A phenylalanine in a loop is the landmark of this site, with binder side chains closing around it from several helices. It belongs to the GST N-terminal domain of probable glutathione transferase omega-2 from Caenorhabditis briggsae, here the target of a 91-residue helical minibinder.

Target: GIYRIYNMRFCPWAQRALIYASVKNVPSEVINIHLKEKPDWYFSKHYKGQVPALELDEGKKHVIESAHIPEYLDDLFPESR

Starting binder: MSREKLEAVLRFHDKLIEALEEAGIDPSEGDPISFLKSQVEVLKKLPDLSEYAEIYAEALKKLEEAAEDGEVDEEVMDEVWEEMLEKMLNR

All structures and outcomes here are computed, not measured at the bench.

That phenylalanine, target F10, sits among binder helices 2, 3 and 4, while helix 1 runs along target P12, W13, R16, Y20 and V23. Each design is made from, and compared with, the best so far, which we call the template.

## Design 1: positions 35 and 81

Following F35->I and W81->Y, the binder is predicted to bind about as strongly as before. In helix 2, isoleucine keeps target M8 and F10 but no longer reaches C11 and P12. In helix 4, tyrosine retains the hydrogen bond to target Q15 while giving up N7 and L18. A new salt bridge from binder D31 to target K36 may offset these losses. The template stays.

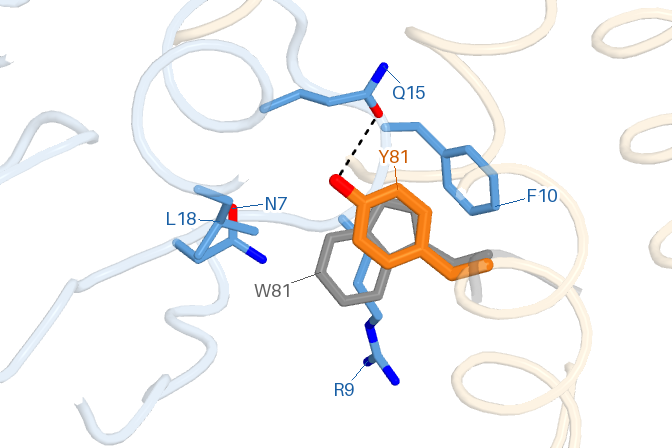
W81->Y, with the old side chain gray, the new one orange, and target N7, R9, F10, Q15 and L18 blue. Each close-up shows one of several predicted models, with close polar atoms joined by dashes; the description keeps to bonds found in a majority of the models.

## Design 2: position 10

With L10->R, predicted binding improves on the template. The helix 1 leucine touches only target Y20. Arginine keeps that contact, extends to P70, hydrogen-bonds to the A67 backbone and pairs with E71. Its length and charged tip probably suit a spot where polar partners lie just beyond an aromatic ring. We carry R10 forward.

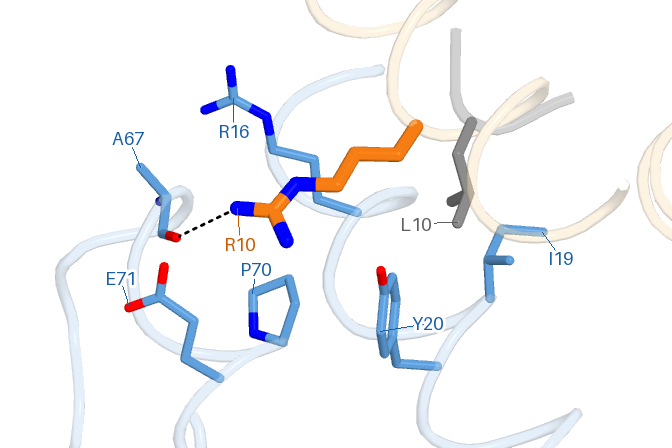
L10->R among target R16, I19, Y20, A67, P70 and E71.

## Design 3: positions 13 and 85

Together, H13->L and L85->M produce tighter modelled binding than the template. Leucine in helix 1 covers target P12, Q15 and R16 as histidine does, without the hydrogen bond to Q15. Methionine in helix 4 keeps its predecessor's contact with Q15. Nonpolar packing may count for more than hydrogen bonding here, though neither replacement can be credited alone. Both join the template.

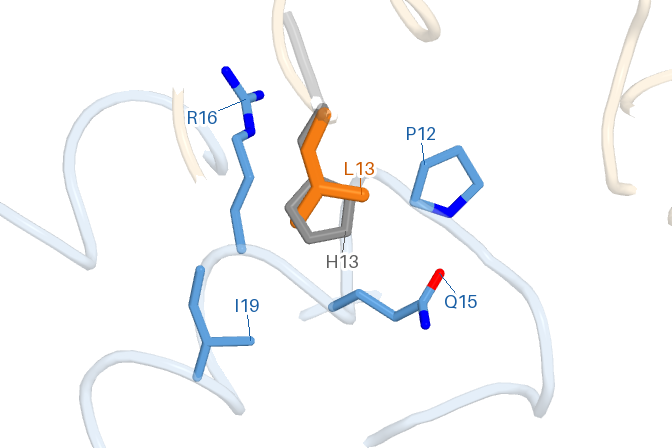
H13->L beside target P12, Q15, R16 and I19.

## Design 4: positions 27 and 78

The change is P27->W with D78->Q, and the computed hold on the target is far looser. Tryptophan, in the loop after helix 1, adds target M8 and C11 to the existing W13 contact. In helix 4, glutamine reduces a salt bridge with target R9 to a hydrogen bond. The cost could lie in the lost charge, the loss of proline's rigidity, or both. Neither is kept.

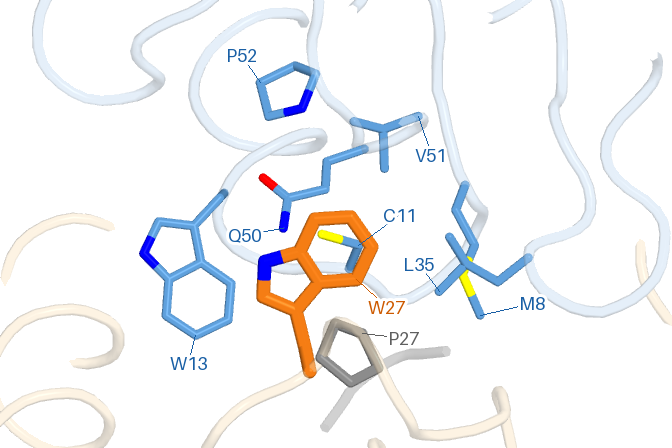
P27->W with target M8, C11, W13 and nearby residues.

## Design 5: positions 10 and 74

R10->V with E74->D gives what is predicted to be a much worse binder. In the current template, binder R10 lies against target R16, Y20 and P70 and hydrogen-bonds to Y20; valine merely touches Y20. The aspartate in helix 4 preserves the salt bridge to target R9. Suspicion therefore falls on valine's short reach, although it is not tested alone. The template stands.

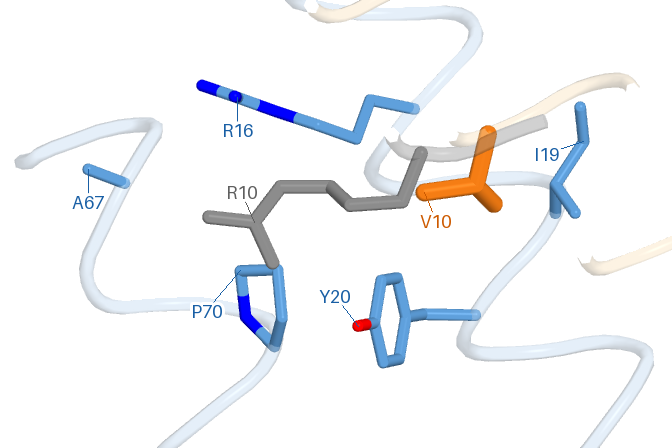
R10->V facing target R16, I19, Y20, A67 and P70.

## Design 6: position 16

Consider L16->F: relative to the template, predicted affinity is lowered. Either side chain rests on target P12, so the ring finds no new partner. Contacts shift along helix 1, and binder R3 loses its salt bridge to target D74, suggesting that the extra bulk nudges the helix. Leucine stays.

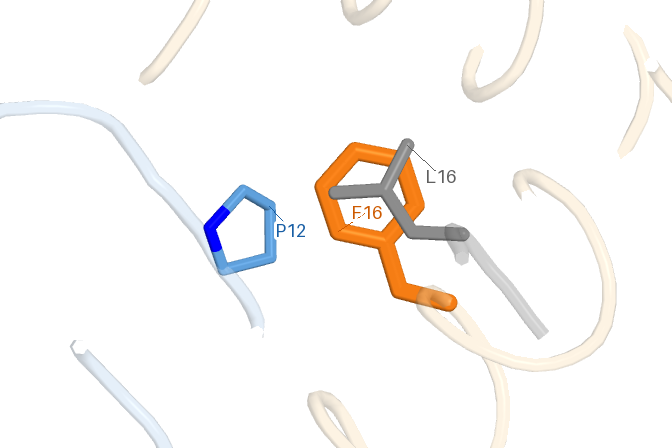
L16->F next to target P12.

## Design 7: position 81

After W81->F, the binder is expected to bind more strongly. The smaller ring keeps target R9, F10 and L18 and adds Q15, while binder E74 gains a backbone hydrogen bond to target R9. A compact, nonpolar ring may let helix 4 settle better. The earlier tyrosine comes with a second replacement and a different template, so it offers no clean comparison. F81 enters the template.

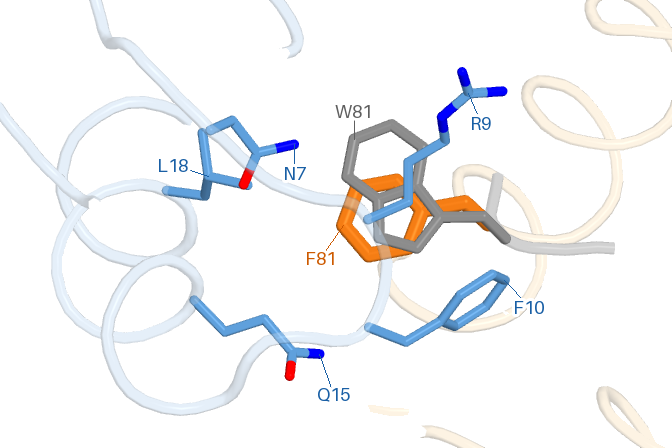
W81->F among target N7, R9, F10, Q15 and L18.

## Design 8: position 36

For L36->K, modelled binding deteriorates sharply relative to the template. Lysine in helix 2 still touches target F10, but it brings a charge into the hydrophobic enclosure of that ring and finds no acidic partner on the target. The cost of shielding that charge from water is a likely explanation. We keep leucine.

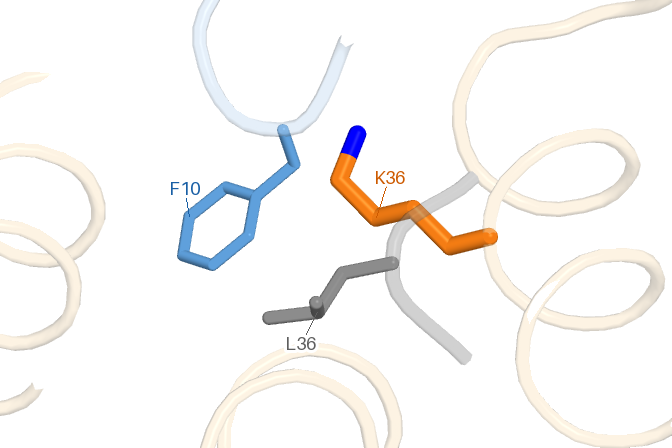
L36->K beside target F10.

## Design 9: positions 6 and 80

Compared with the template, L6->H and V80->H produce far looser predicted binding. Binder L6 in helix 1 spans target I19, Y20 and V23, whereas histidine holds only V23. In helix 4, V80 just grazes target F10, and its replacement has no stable contact. Poorer coverage of the hydrophobic patch by helix 1 is a plausible cause, though either histidine could contribute. Both are dropped.

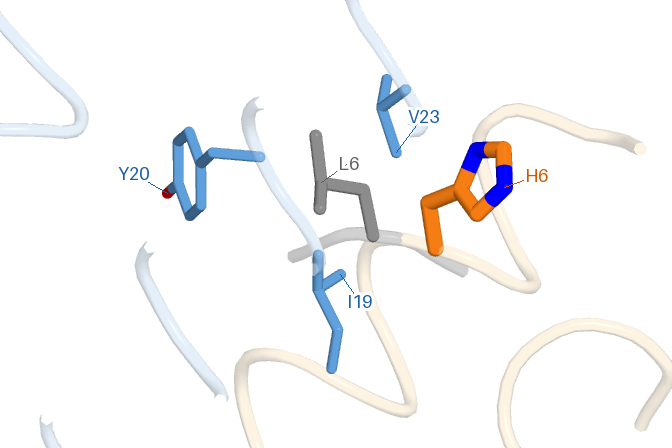
L6->H facing target I19, Y20 and V23.

## Design 10: position 17

Here the replacement is I17->E, and the modelled grip is much looser. Isoleucine in helix 1 lies against target P12, W13 and R16. Glutamate still touches P12 and W13 and forms a salt bridge with R16. That pairing apparently cannot repay the cost of placing a carboxylate against proline and tryptophan rings. Isoleucine remains.

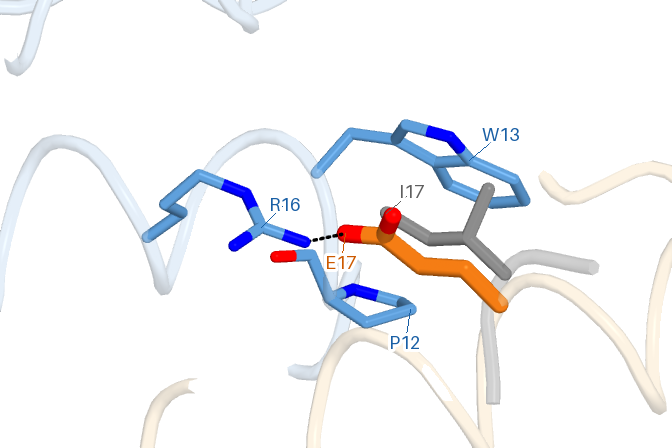
I17->E with target P12, W13 and R16.

## Design 11: positions 39 and 85

Q39->W with M85->T is expected to make a far poorer binder. Tryptophan in helix 2 preserves glutamine's hydrogen bond to the target F10 backbone and adds contact with P12 and W13. Threonine loses methionine's contacts with target Q15 and L18. Crowding at one position or a gap at the other could be responsible. The template is unchanged.

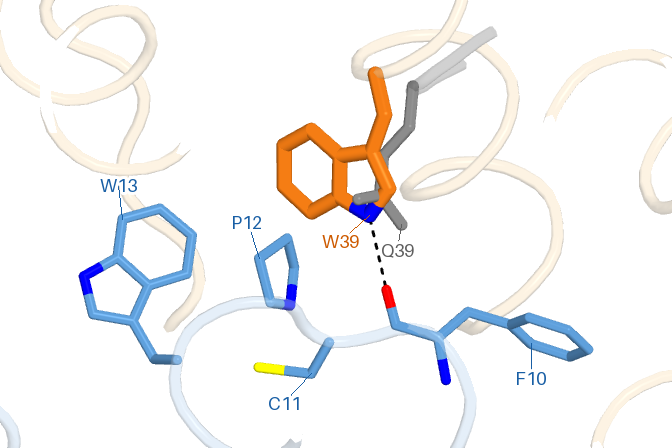
Q39->W alongside target F10, C11, P12 and W13.

## Design 12: position 77

Take M77->L: computed affinity is neither clearly raised nor lowered. Leucine in helix 4 keeps target R9 but lets go of F10. Binder P32 and V80 now touch that ring, which may make up the difference. The template retains methionine.

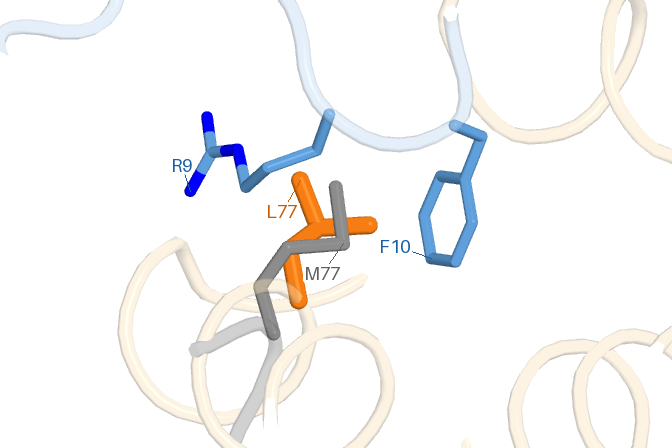
M77->L near target R9 and F10.

## Design 13: position 6

Following L6->Y, the binder is predicted to bind far more weakly. Like histidine, tyrosine keeps target V23 and loses I19 and Y20. The links from binder R3 to target D74 and from binder R10 to the target A67 backbone also go. With this replacement isolated, we can more safely infer that the patch suits a branched aliphatic side chain better than a polar ring. L6 stays.

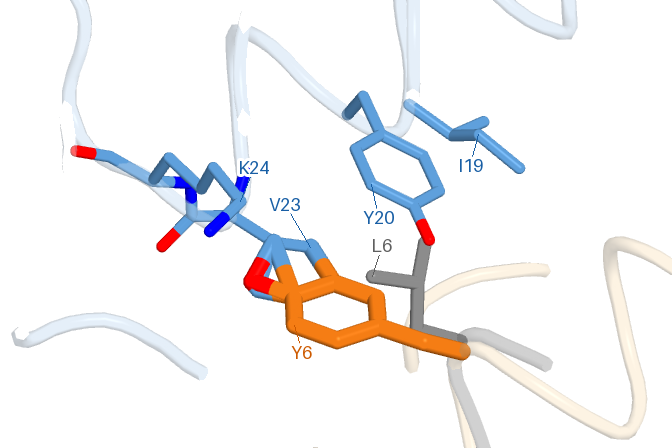
L6->Y beside target I19, Y20, V23 and K24.

## Design 14: position 32

With P32->Q, predicted binding persists essentially unchanged. Glutamine in helix 2 keeps proline's contact with target M8 and adds a hydrogen bond to R9. Meanwhile binder E74 loses its backbone hydrogen bond to the same arginine, so the exchange may simply be even. We stay with proline.

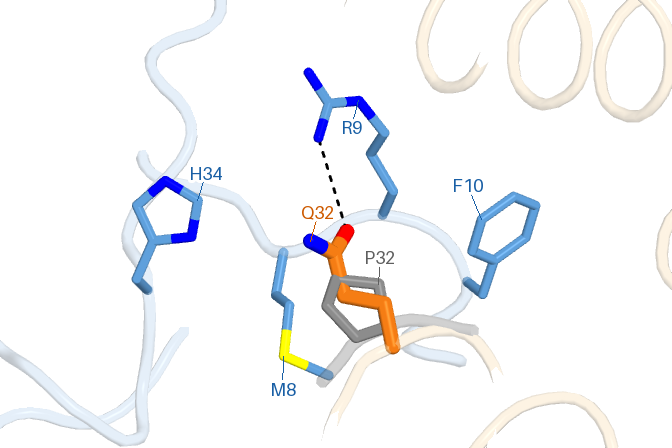
P32->Q with target M8, R9, F10 and H34.

## Design 15: position 3

R3->Q produces looser computed binding than the template. Arginine, near the start of helix 1, pairs with target D74 despite lying close to the positive K24. Glutamine only brushes target K24, S80 and R81. The salt bridge seems to be worth more than relief from the repulsion, and R3 is retained.

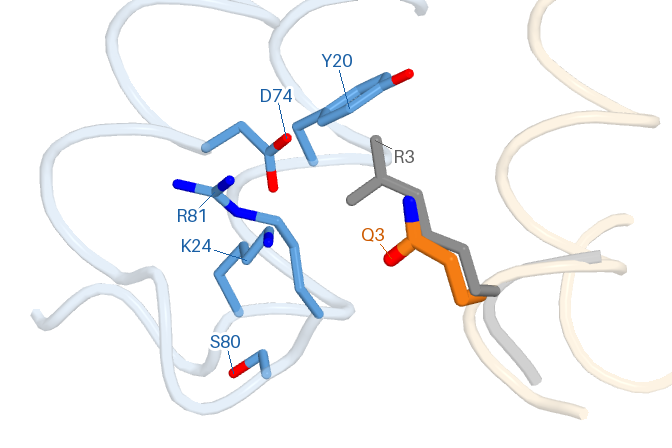
R3->Q among target Y20, K24, D74, S80 and R81.

## Design 16: position 36

The change is L36->V, and the predicted hold is about the same. Valine still touches target F10, although neighboring binder F35 loses target M8 and F10. Set beside the lysine result, this suggests that nonpolar character matters more here than exact size. The template keeps leucine.

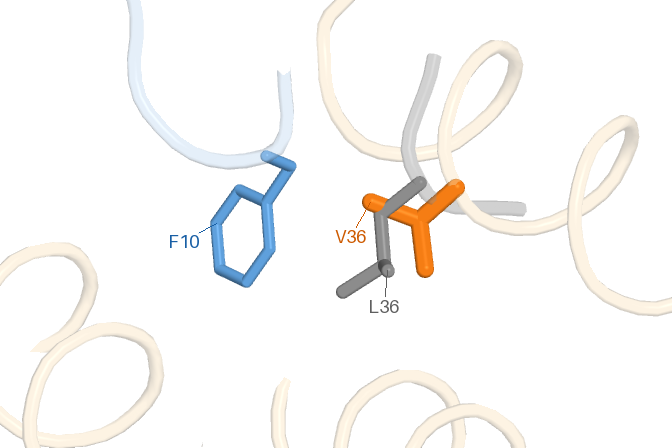
L36->V next to target F10.

## Design 17: position 29

E29->N is modelled as a roughly neutral change. This glutamate, in the loop before helix 2, has only a glancing contact with target K36, and asparagine makes no lasting contact at all. There is presumably little to lose so far out on the rim. It is not carried forward.

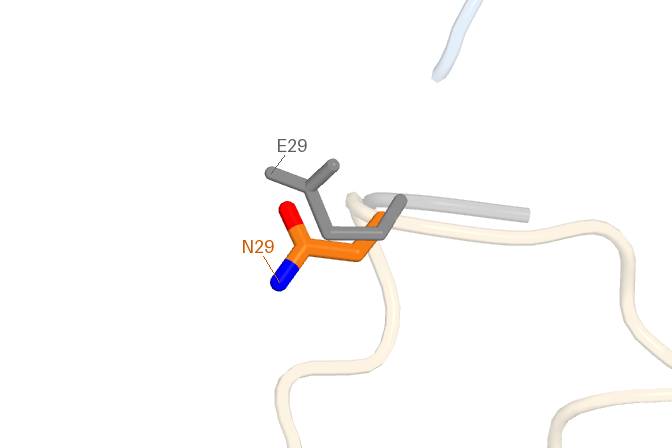
E29->N, with no target residue close enough to be drawn.

## Design 18: position 84

Consider M84->F: expected affinity stays about level with the template. Phenylalanine in helix 4 keeps target F10 and gains Q15, but binder F81 loses its own contact with Q15. One ring appears to take over from the other without net benefit, so methionine stays.

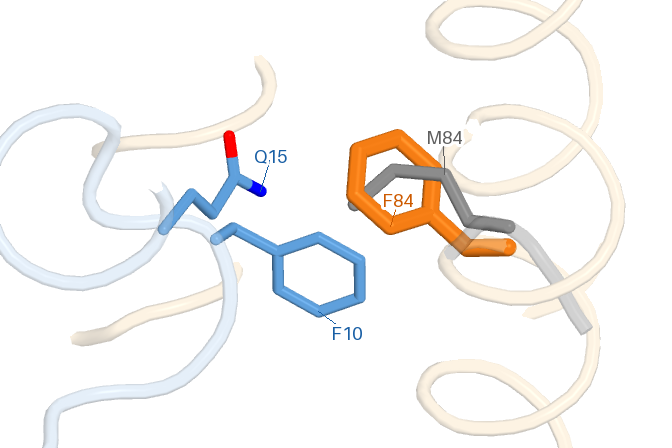
M84->F beside target F10 and Q15.

## The resulting binder

The best overall is design 7, which carries L10->R, H13->L, W81->F and L85->M. It is predicted to bind far better than the start, and its interface is modelled with confidence.

Final binder: MSREKLEAVRRFLDKLIEALEEAGIDPSEGDPISFLKSQVEVLKKLPDLSEYAEIYAEALKKLEEAAEDGEVDEEVMDEVFEEMMEKMLNR

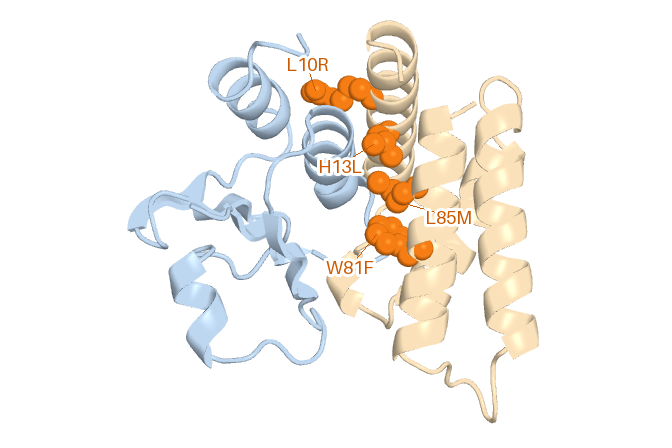
The whole final complex, with the target pale blue, the binder pale orange and side chains that differ from the start as orange spheres.

Along helix 1, the predictions favor aliphatic side chains: binder L6 on target I19, Y20 and V23, and binder L13, L16 and I17 around target P12. They also favor arginines at binder positions 3 and 10, long enough to reach target D74 and E71, respectively.

Around target F10, they favor a nonpolar residue at binder position 36 and phenylalanine at 81, with some latitude among hydrophobic residues at 77 and 84. The best model also has binder Q39 bonded to the target F10 backbone, binder E74 and D78 paired with target R9, and binder M85 against target Q15 and L18. These positions, like binder 13, are varied only in pairs, so their individual worth is less certain.

The predictions argue against charge at binder positions 17 and 36, polar rings at 6, added bulk at 16, and giving up the helix 1 arginines at 3 and 10. Above all, they favor a well-fitted nonpolar center with salt bridges around its edge.